Side-chain replacements in a nanobody against a histidine phosphatase family protein

The target is a histidine phosphatase family protein, or possibly one domain of it: MTDSRVETRTLVLLRHAKAEAGGEGTDDNDRPLSARGEADAAAAGAWLARHDLLPDVVICSTTRRTRQTWHGVAMGMTGAPPEGGPTGPRPTVRYEPGAYDAHPEELLALVRTADPSARSVLLVAHNPGVSLLSAFLDPGGAADEGLRTAELVVHRSTLAWPDLGGAGAPIVERHTARD

The starting binder is a 126-residue nanobody: DVQLVESGGGLVQAGGSLRLSCAASGFTIKNYAMYWGRQAPGKGREWVSGILRDGSEPAYASSVKGRFTISRDNAKNTLYLQMNNLKPEDTALYYCVKYTVRKNPDDDDETLSPYWGQGTQVTVSS

Predicted complex (target, then binder):
């Protein structure tokens, strides 16, 4: 049965795209995406658009690589930044320092605060937390290795955001930016 | 050296109970979410239950919810699975599981690698 018969909520988990290695003295928070990372973020955005998975809410870590990943995704989805695009309502974007280096329970807590009316949430975050969150939400469906850079998984649930919990949101789709 | 050693399995009649233990060594379980998995004959590995670091948010596969209870004793470095109202379809090798994080320069920091224990056999007769 598709989501048309039961009110469903969609959570897309996205690990940031490939970043440049930090040099000596470089703050980890400031590592930018590589050229491959930028291309992969755009490809993930195009994929989301083709699958009608445009988010209502984006929760994004404050690091440069996650912000750049979200920006690339936004460009790939619409060909324009979502905050400036002419084609529809823009998502609410939340930049959350608590998503950096977060354990899965901390990421879950952030997701649980999404606007109750939001039907789709995109979380842009880091390993290991984002992969462990995916495994917690759907242990039977999550890949053993977790998410690679710029990989996303789509979780679906009939639970309200504050009630989202373990084994409560099966994975229904995934996209990897390999190649 | 990380080790996960499960015990408490055995032969039990349908409707019976068993309590599994997983003794961890080489690391402190309080820093990890911990899981139970199982593998029935001729089937792939199946997730059974999980529990977050502080004992919050226990979660269960639908096939065992209401019958199994996961718990942890961080002071004893031990994970437990209380199994009640056992059914023949619960027959399996039961494993304690944690995820390790591997840093790989070629794969941009970190990937997960599940670490499975030795397993303890549970056999439920009809």
């Amino acid at each position: 049965m598709t989501d048309s018969r039961v009110e469903t909520r969609t959570l897309v988990l996205l690990r940031h795209a490939k970043a440049e290695a930090g040099g000596e003295g470089t703050d980890d928070n400031d590592r930018p995406l590589s050229a491959r990372g930028e291309a992969d973020a755009a490809a993930a955005g195009a994929w989301l658009a083709r699958h009608d998975l445009l988010p209502d809410v984006v929760i994004c870590s404050t690091t440069r690589r996650t912000r750049q990943t979200w920006h690339g995704v936004a460009m790939g989805m619409t060909g324009a930044p979502p905050e400036g695009g002419p084609t529809g309502p823009r998502p609410t974007v939340r930049y959350e320092p608590g998503a950096y280096d977060a354990h899965p329970e901390e990421l879950l807590a952030l997701v649980r605060t999404a606007d109750p009316s939001a039907r789709s949430v995109l979380l842009v975050a880091h390993n290991p937390g984002v992969s462990l969150l995916s495994a917690f939400l759907d242990p039977g469906g999550a890949a053993d290795e977790g998410l690679r850079t710029a990989e996303l998984v789509v979780h679906r649930s009939t639970l309200a955001w504050p009630d989202l919990g373990g084994a409560g949101a099966p994975i229904v789709e995934r996209h990897t930016a390999r190649d | 050296d990380v080790q996960l050693v499960e015990s408490g399995g055995g032969l039990v009649q349908a409707g019976g109970s068993l309590r599994l233990s997983c003794a961890a060594s080489g690391f402190t379980i309080k820093n990890y979410a911990m899981y139970w998995g199982r593998q029935a004959p001729g089937k792939g590995r199946e997730w059974v239950s999980g529990i977050l670091r502080d004992g919050s948010e226990p979660a269960y596969a639908s096939s065992v919810k209401g019958r199994f209870t996961i718990s942890r004793d961080n002071a004893k470095n031990t994970l437990y699975l209380q199994m009640n109202n056992l059914k023949p379809e619960d027959t399996a090798l039961y494993y304690c599981v944690k995820y390790t994080v591997r840093k790989n320069p070629d794969d941009d920091d970190e990937t997960l690698s599940p670490y499975w224990g030795q397993g303890t056999q549970v056999t439920v007769s009809s």

The site on the target spans a helical face that includes E105, R112, P128, L132 and F136, with flanking loops and the strand residue R15. The nanobody initially meets it through CDR2, CDR3 and framework residue W47. Numbering is sequential along each chain and follows no antibody scheme. All structures and outcomes here are computed predictions, unverified by measurement.

Introduced into the starting design, L112→H produces a large predicted loss in binding. The CDR3 leucine lies among target residues P128, S131, L132, E145 and G146, and forms a backbone hydrogen bond with E145. With histidine the model finds no reliable placement for the binder. A rigid, polar ring probably suits this partly hydrophobic spot poorly.

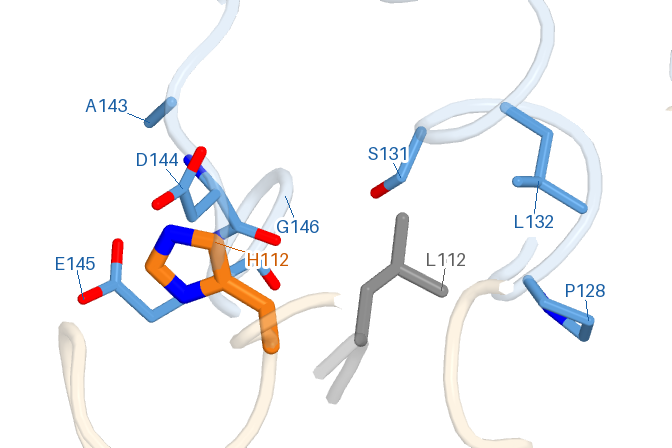
L112→H overlaid on the earlier pose near target P128, L132 and E145, with the old side chain gray, the new one orange and target residues blue. Each close-up shows one of several predicted models, with close polar atoms joined by dashes; the text follows the consensus of the predictions, so the two can differ.

Introduce E110→Y into the starting design and the model gives an improvement in binding. The CDR3 glutamate makes backbone hydrogen bonds to target R15 and N127, whereas the tyrosine rests against N127. Binder D108 loses its backbone bond to R15, while binder R53 gains one to target E105. The ring may offer a more useful contact surface than the carboxylate did. Y110 is carried forward.

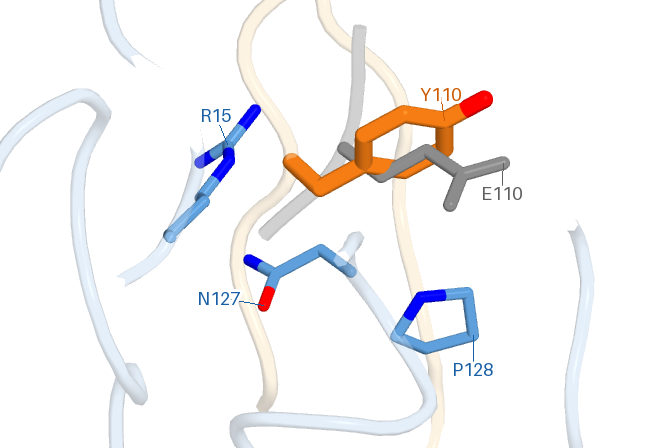
E110→Y beside target R15, N127 and P128.

With L112→I, predicted binding improves. In the running best, the leucine touches target S131, L132 and E145. Isoleucine keeps S131 and L132 and reaches P128 and G146, giving up E145 and the backbone bond to it. Binder Y35 also meets target P139. Branching closer to the backbone seems to fit better while preserving hydrophobic character, and I112 joins Y110 in the running best.

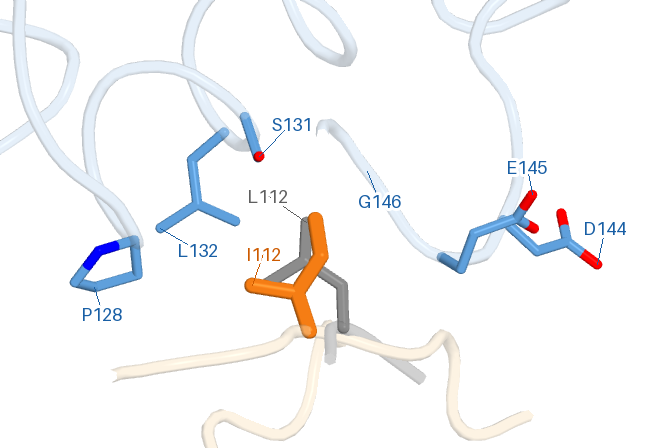
L112→I among target P128, S131, L132 and G146.

The predicted change in binding for S113→Y is a decrease. Both the CDR3 serine and the tyrosine only graze target D144, so the added bulk earns no real contact. Binder Y35 loses target P139, which may reflect a small disturbance in how the binder sits. Serine stays.

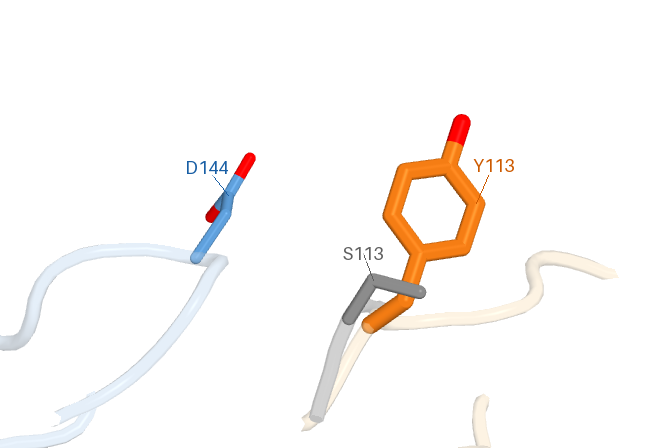
S113→Y near target D144.

Variant A33→I behaves in the model as an improved binder. The CDR1 alanine has no consistent contact with the target, but isoleucine reaches its P104 and F136. The larger hydrophobic side chain appears to fill unused space beside these nonpolar rings. The running best now carries I33, Y110 and I112.

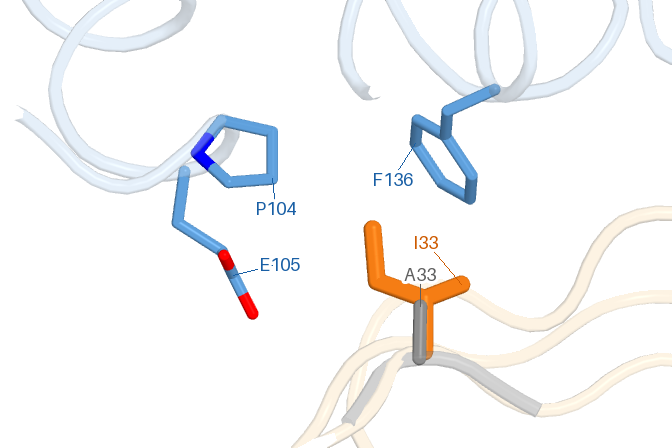
A33→I beside target P104, E105 and F136.

Introduced into the running best, D109→L causes a large drop in predicted binding. The CDR3 aspartate forms a salt bridge with target R15, which leucine cannot make, and the leucine lies against target E145 instead. Despite some new contacts elsewhere, binder Y99 and I112 both lose target L132, and Y110 loses a backbone bond to target N127 that the running best makes. The salt bridge may help hold the loop in place.

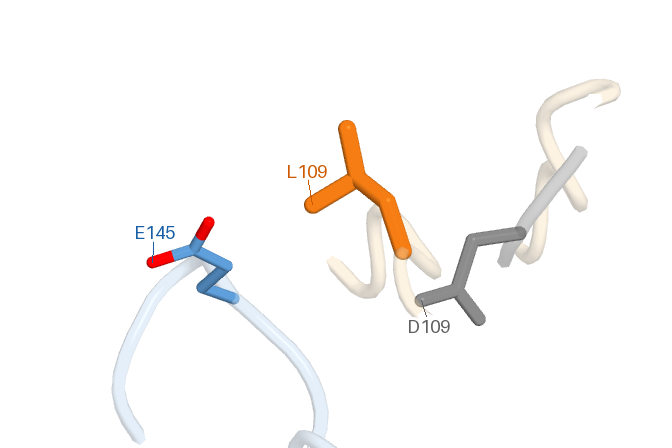
D109→L near target E145, with the old binder overlaid on the new pose.

Introduce N104→D and there is no appreciable shift in predicted binding. The CDR3 asparagine has no lasting target contact, while the aspartate forms a salt bridge with target R15, as does binder D107. Binder D106 and D108 gain backbone bonds to target K18 and R31, respectively, but Y110 no longer rests against target N127. These exposed polar contacts may gain little over contact with water. The replacement is not kept.

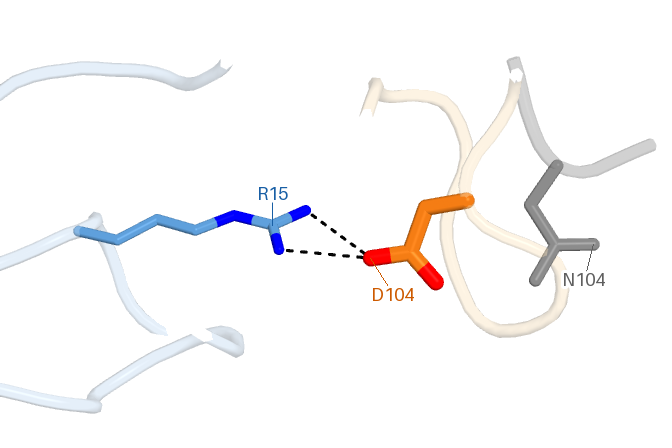
N104→D beside target R15.

With R53→H, predicted binding holds about steady. The CDR2 arginine touches and hydrogen-bonds to target H103 and E105, and forms a salt bridge with E105. Histidine retains only contact and hydrogen bonding with E105. Binder L52 loses target E105, while binder E57 gains target F136. The salt bridge seems dispensable when a polar contact remains, though arginine stays in the running best.

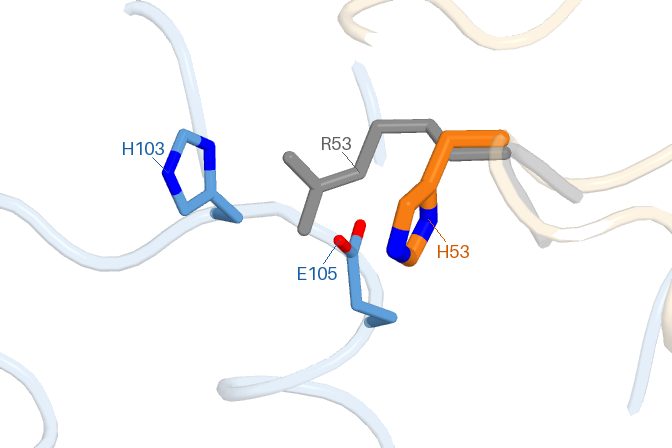
R53→H beside target H103 and E105.

For D109→W, the computed change in binding is a large decrease. Tryptophan lies against target E145 and R148 in place of the salt bridge to R15. Binder Y110 again loses its backbone bond to target N127, and P114 loses target D144. Two hydrophobic side chains of different sizes fare badly here, which suggests that the aspartate's charge matters.

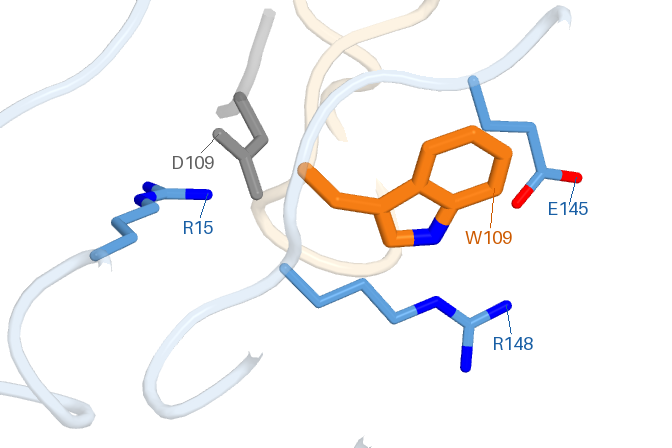
D109→W near target R15, E145 and R148, with the old binder overlaid on the new pose.

Variant I33→R is predicted to be a severely compromised binder. Isoleucine's contacts with target P104 and F136 give way to faint ones with L132, A135 and F136, and binder Y35 loses target P139. New hydrogen bonds from binder D108 do not compensate. A long, charged side chain is probably a poor match for this nonpolar patch.

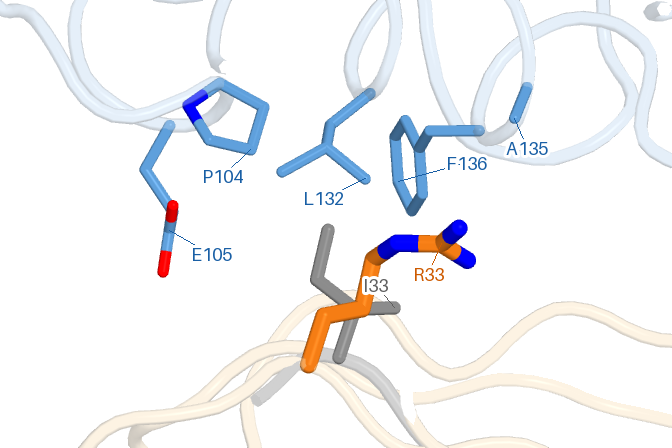
I33→R near target P104, L132, A135 and F136.

Introduced into the running best, I112→K produces a large loss in modelled binding. Lysine leaves target S131, L132 and G146 for A143 and D144, hydrogen-bonding to the A143 backbone. The binder shifts, and its Y35, Y110 and P114 lose contacts with target P139, N127 and D144, respectively. The charged tip likely seeks a polar setting, leaving the isoleucine's spot unfilled.

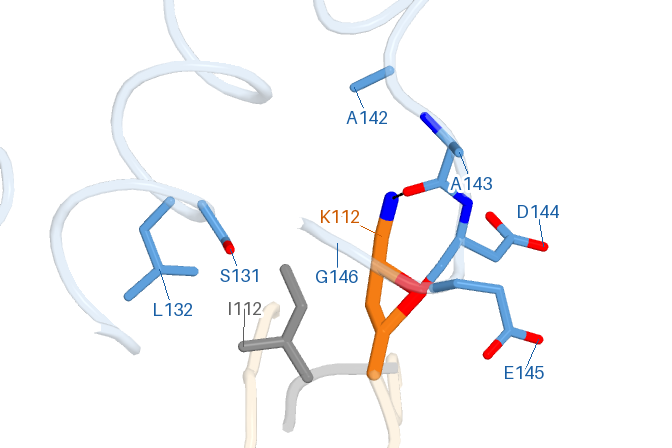
I112→K near target S131, L132, A143, D144 and G146.

Introduce I112→E and the prediction is a steep decline in binding. Glutamate holds none of isoleucine's contacts and finds no stable partner on the target. The binder again moves, losing Y35's contact with target P139 and Y110's bond to target N127. Since both charges and histidine fare badly, the position appears to need an aliphatic side chain.

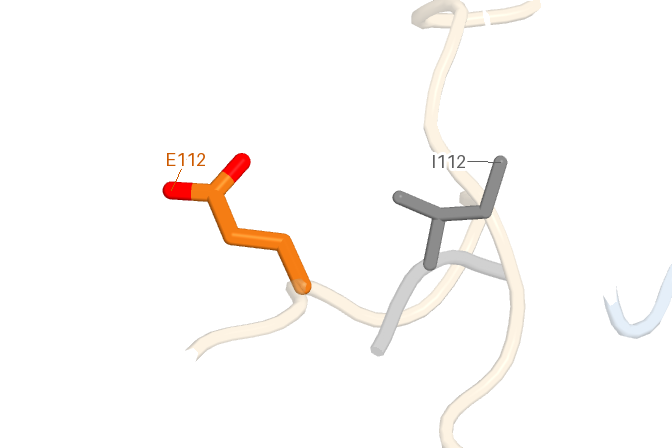
I112→E, with the old binder overlaid on the new pose and no target residue close enough to draw.

With R53→K, binding is expected to stay about level. Lysine preserves the hydrogen bond to target H103 and the salt bridge to E105, though it lacks arginine's close packing with H103 and backbone bond to E105. Binder D107 and D109 add contacts around target R15 and H16, to no net benefit. Position 53 seems to accept various hydrogen-bond donors, and arginine is retained.

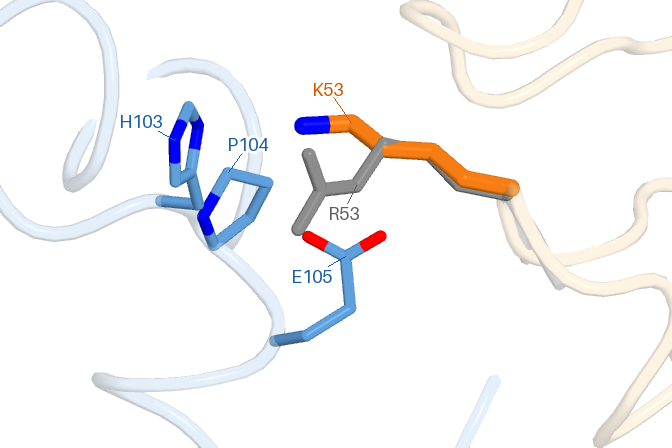
R53→K beside target H103, P104 and E105.

The modelled effect of P114→A on binding is a decrease. The CDR3 proline sits against target D144, which alanine scarcely reaches. Binder Y110 loses its backbone bond to target N127, and I112 loses target L132. Proline restricts the backbone, so it may help position these neighbors as well as making its own contact.

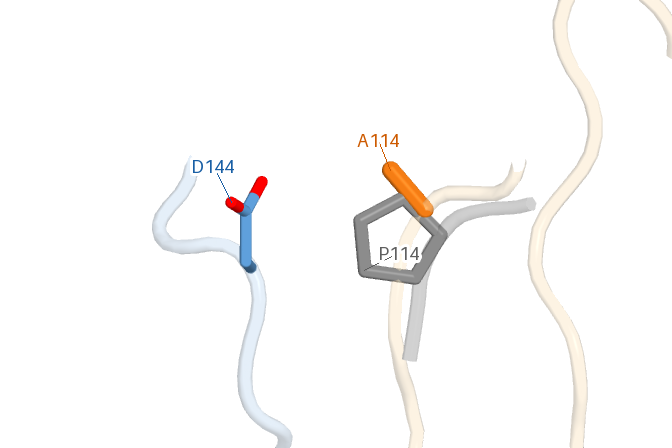
P114→A beside target D144.

Variant I33→M behaves as a weaker binder in the prediction. Methionine keeps target F136 but trades P104 for L132. Binder E57 gains F136, while binder Y35 loses target P139. Hydrophobicity alone seems insufficient here, and the compact, branched isoleucine probably fits better than a long, flexible chain.

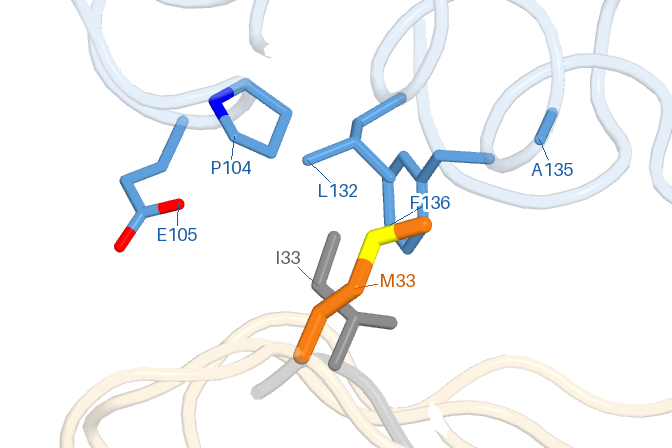
I33→M among target P104, L132 and F136.

Introduced into the running best, P114→H brings a large predicted loss in binding. Histidine only brushes target D144, the proline's partner. Losses spread to CDR1, where I33 leaves target F136 and Y35 leaves target P139, and binder Y110 loses its bond to target N127. With both a smaller and a larger residue doing worse, proline's shape and rigidity are the likely advantage.

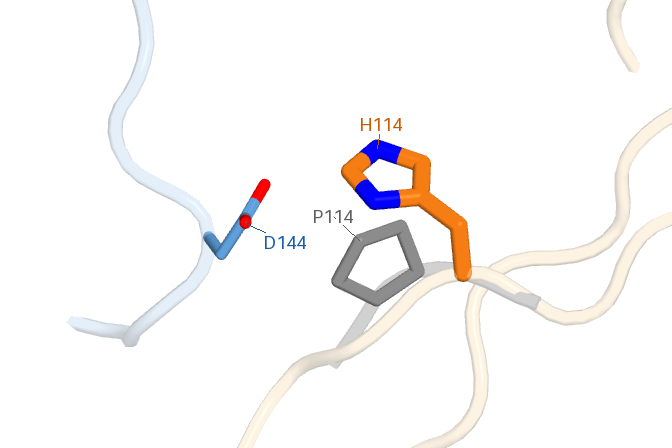
P114→H near target D144.

Introduce L52→S and predicted binding is essentially unchanged. The CDR2 leucine touches target E105 and F136, while serine touches only E105, which binder I33 now reaches too. Leucine's contact with F136 appears expendable, perhaps because I33 also covers that ring. The replacement is not kept.

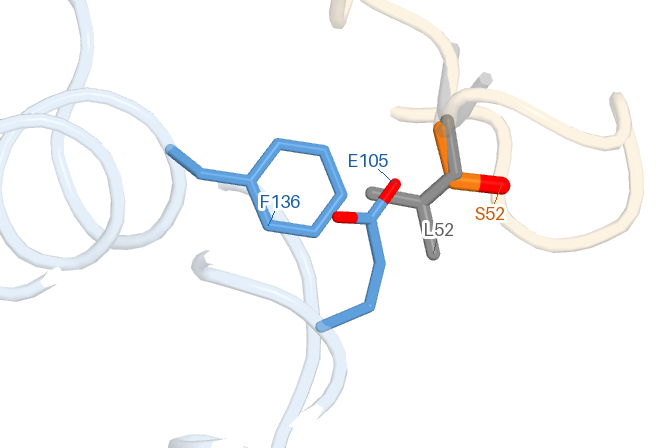
L52→S near target E105 and F136.

The best design overall carries A33→I/E110→Y/L112→I. It is predicted to bind far better than the starting design, and its interface is modelled with confidence. Its sequence is: DVQLVESGGGLVQAGGSLRLSCAASGFTIKNYIMYWGRQAPGKGREWVSGILRDGSEPAYASSVKGRFTISRDNAKNTLYLQMNNLKPEDTALYYCVKYTVRKNPDDDDYTISPYWGQGTQVTVSS

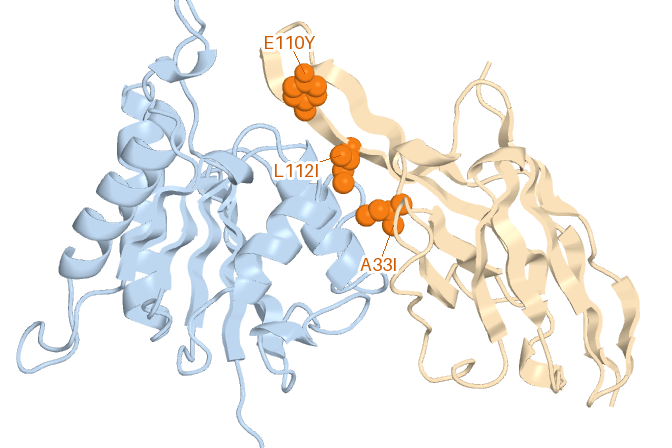
The final complex, with the target pale blue, the binder pale orange and the side chains that differ from the start as orange spheres.

The predictions favor closely fitted hydrophobic side chains on this target's helical face. Isoleucine does best among the residues tried at binder position 33, against target P104 and F136, and at 112, against target S131, L132 and G146. Tyrosine is preferred to glutamate at 110, beside target N127 and P128. Around them, the model favors keeping aspartate at 109 for target R15, proline at 114 against target D144, and serine over tyrosine at 113. Binder Y35, W47, E57, A59, Y99 and V101 also contact the target, but their preferences are untested.

There is more predicted latitude at binder position 53, where arginine, lysine and histidine all engage target E105, and at 52, which tolerates serine. An extra salt bridge from 104 brings no net gain. The predictions argue against long or charged side chains at 33, charge or histidine at 112, hydrophobic replacements at 109, and giving up the proline at 114.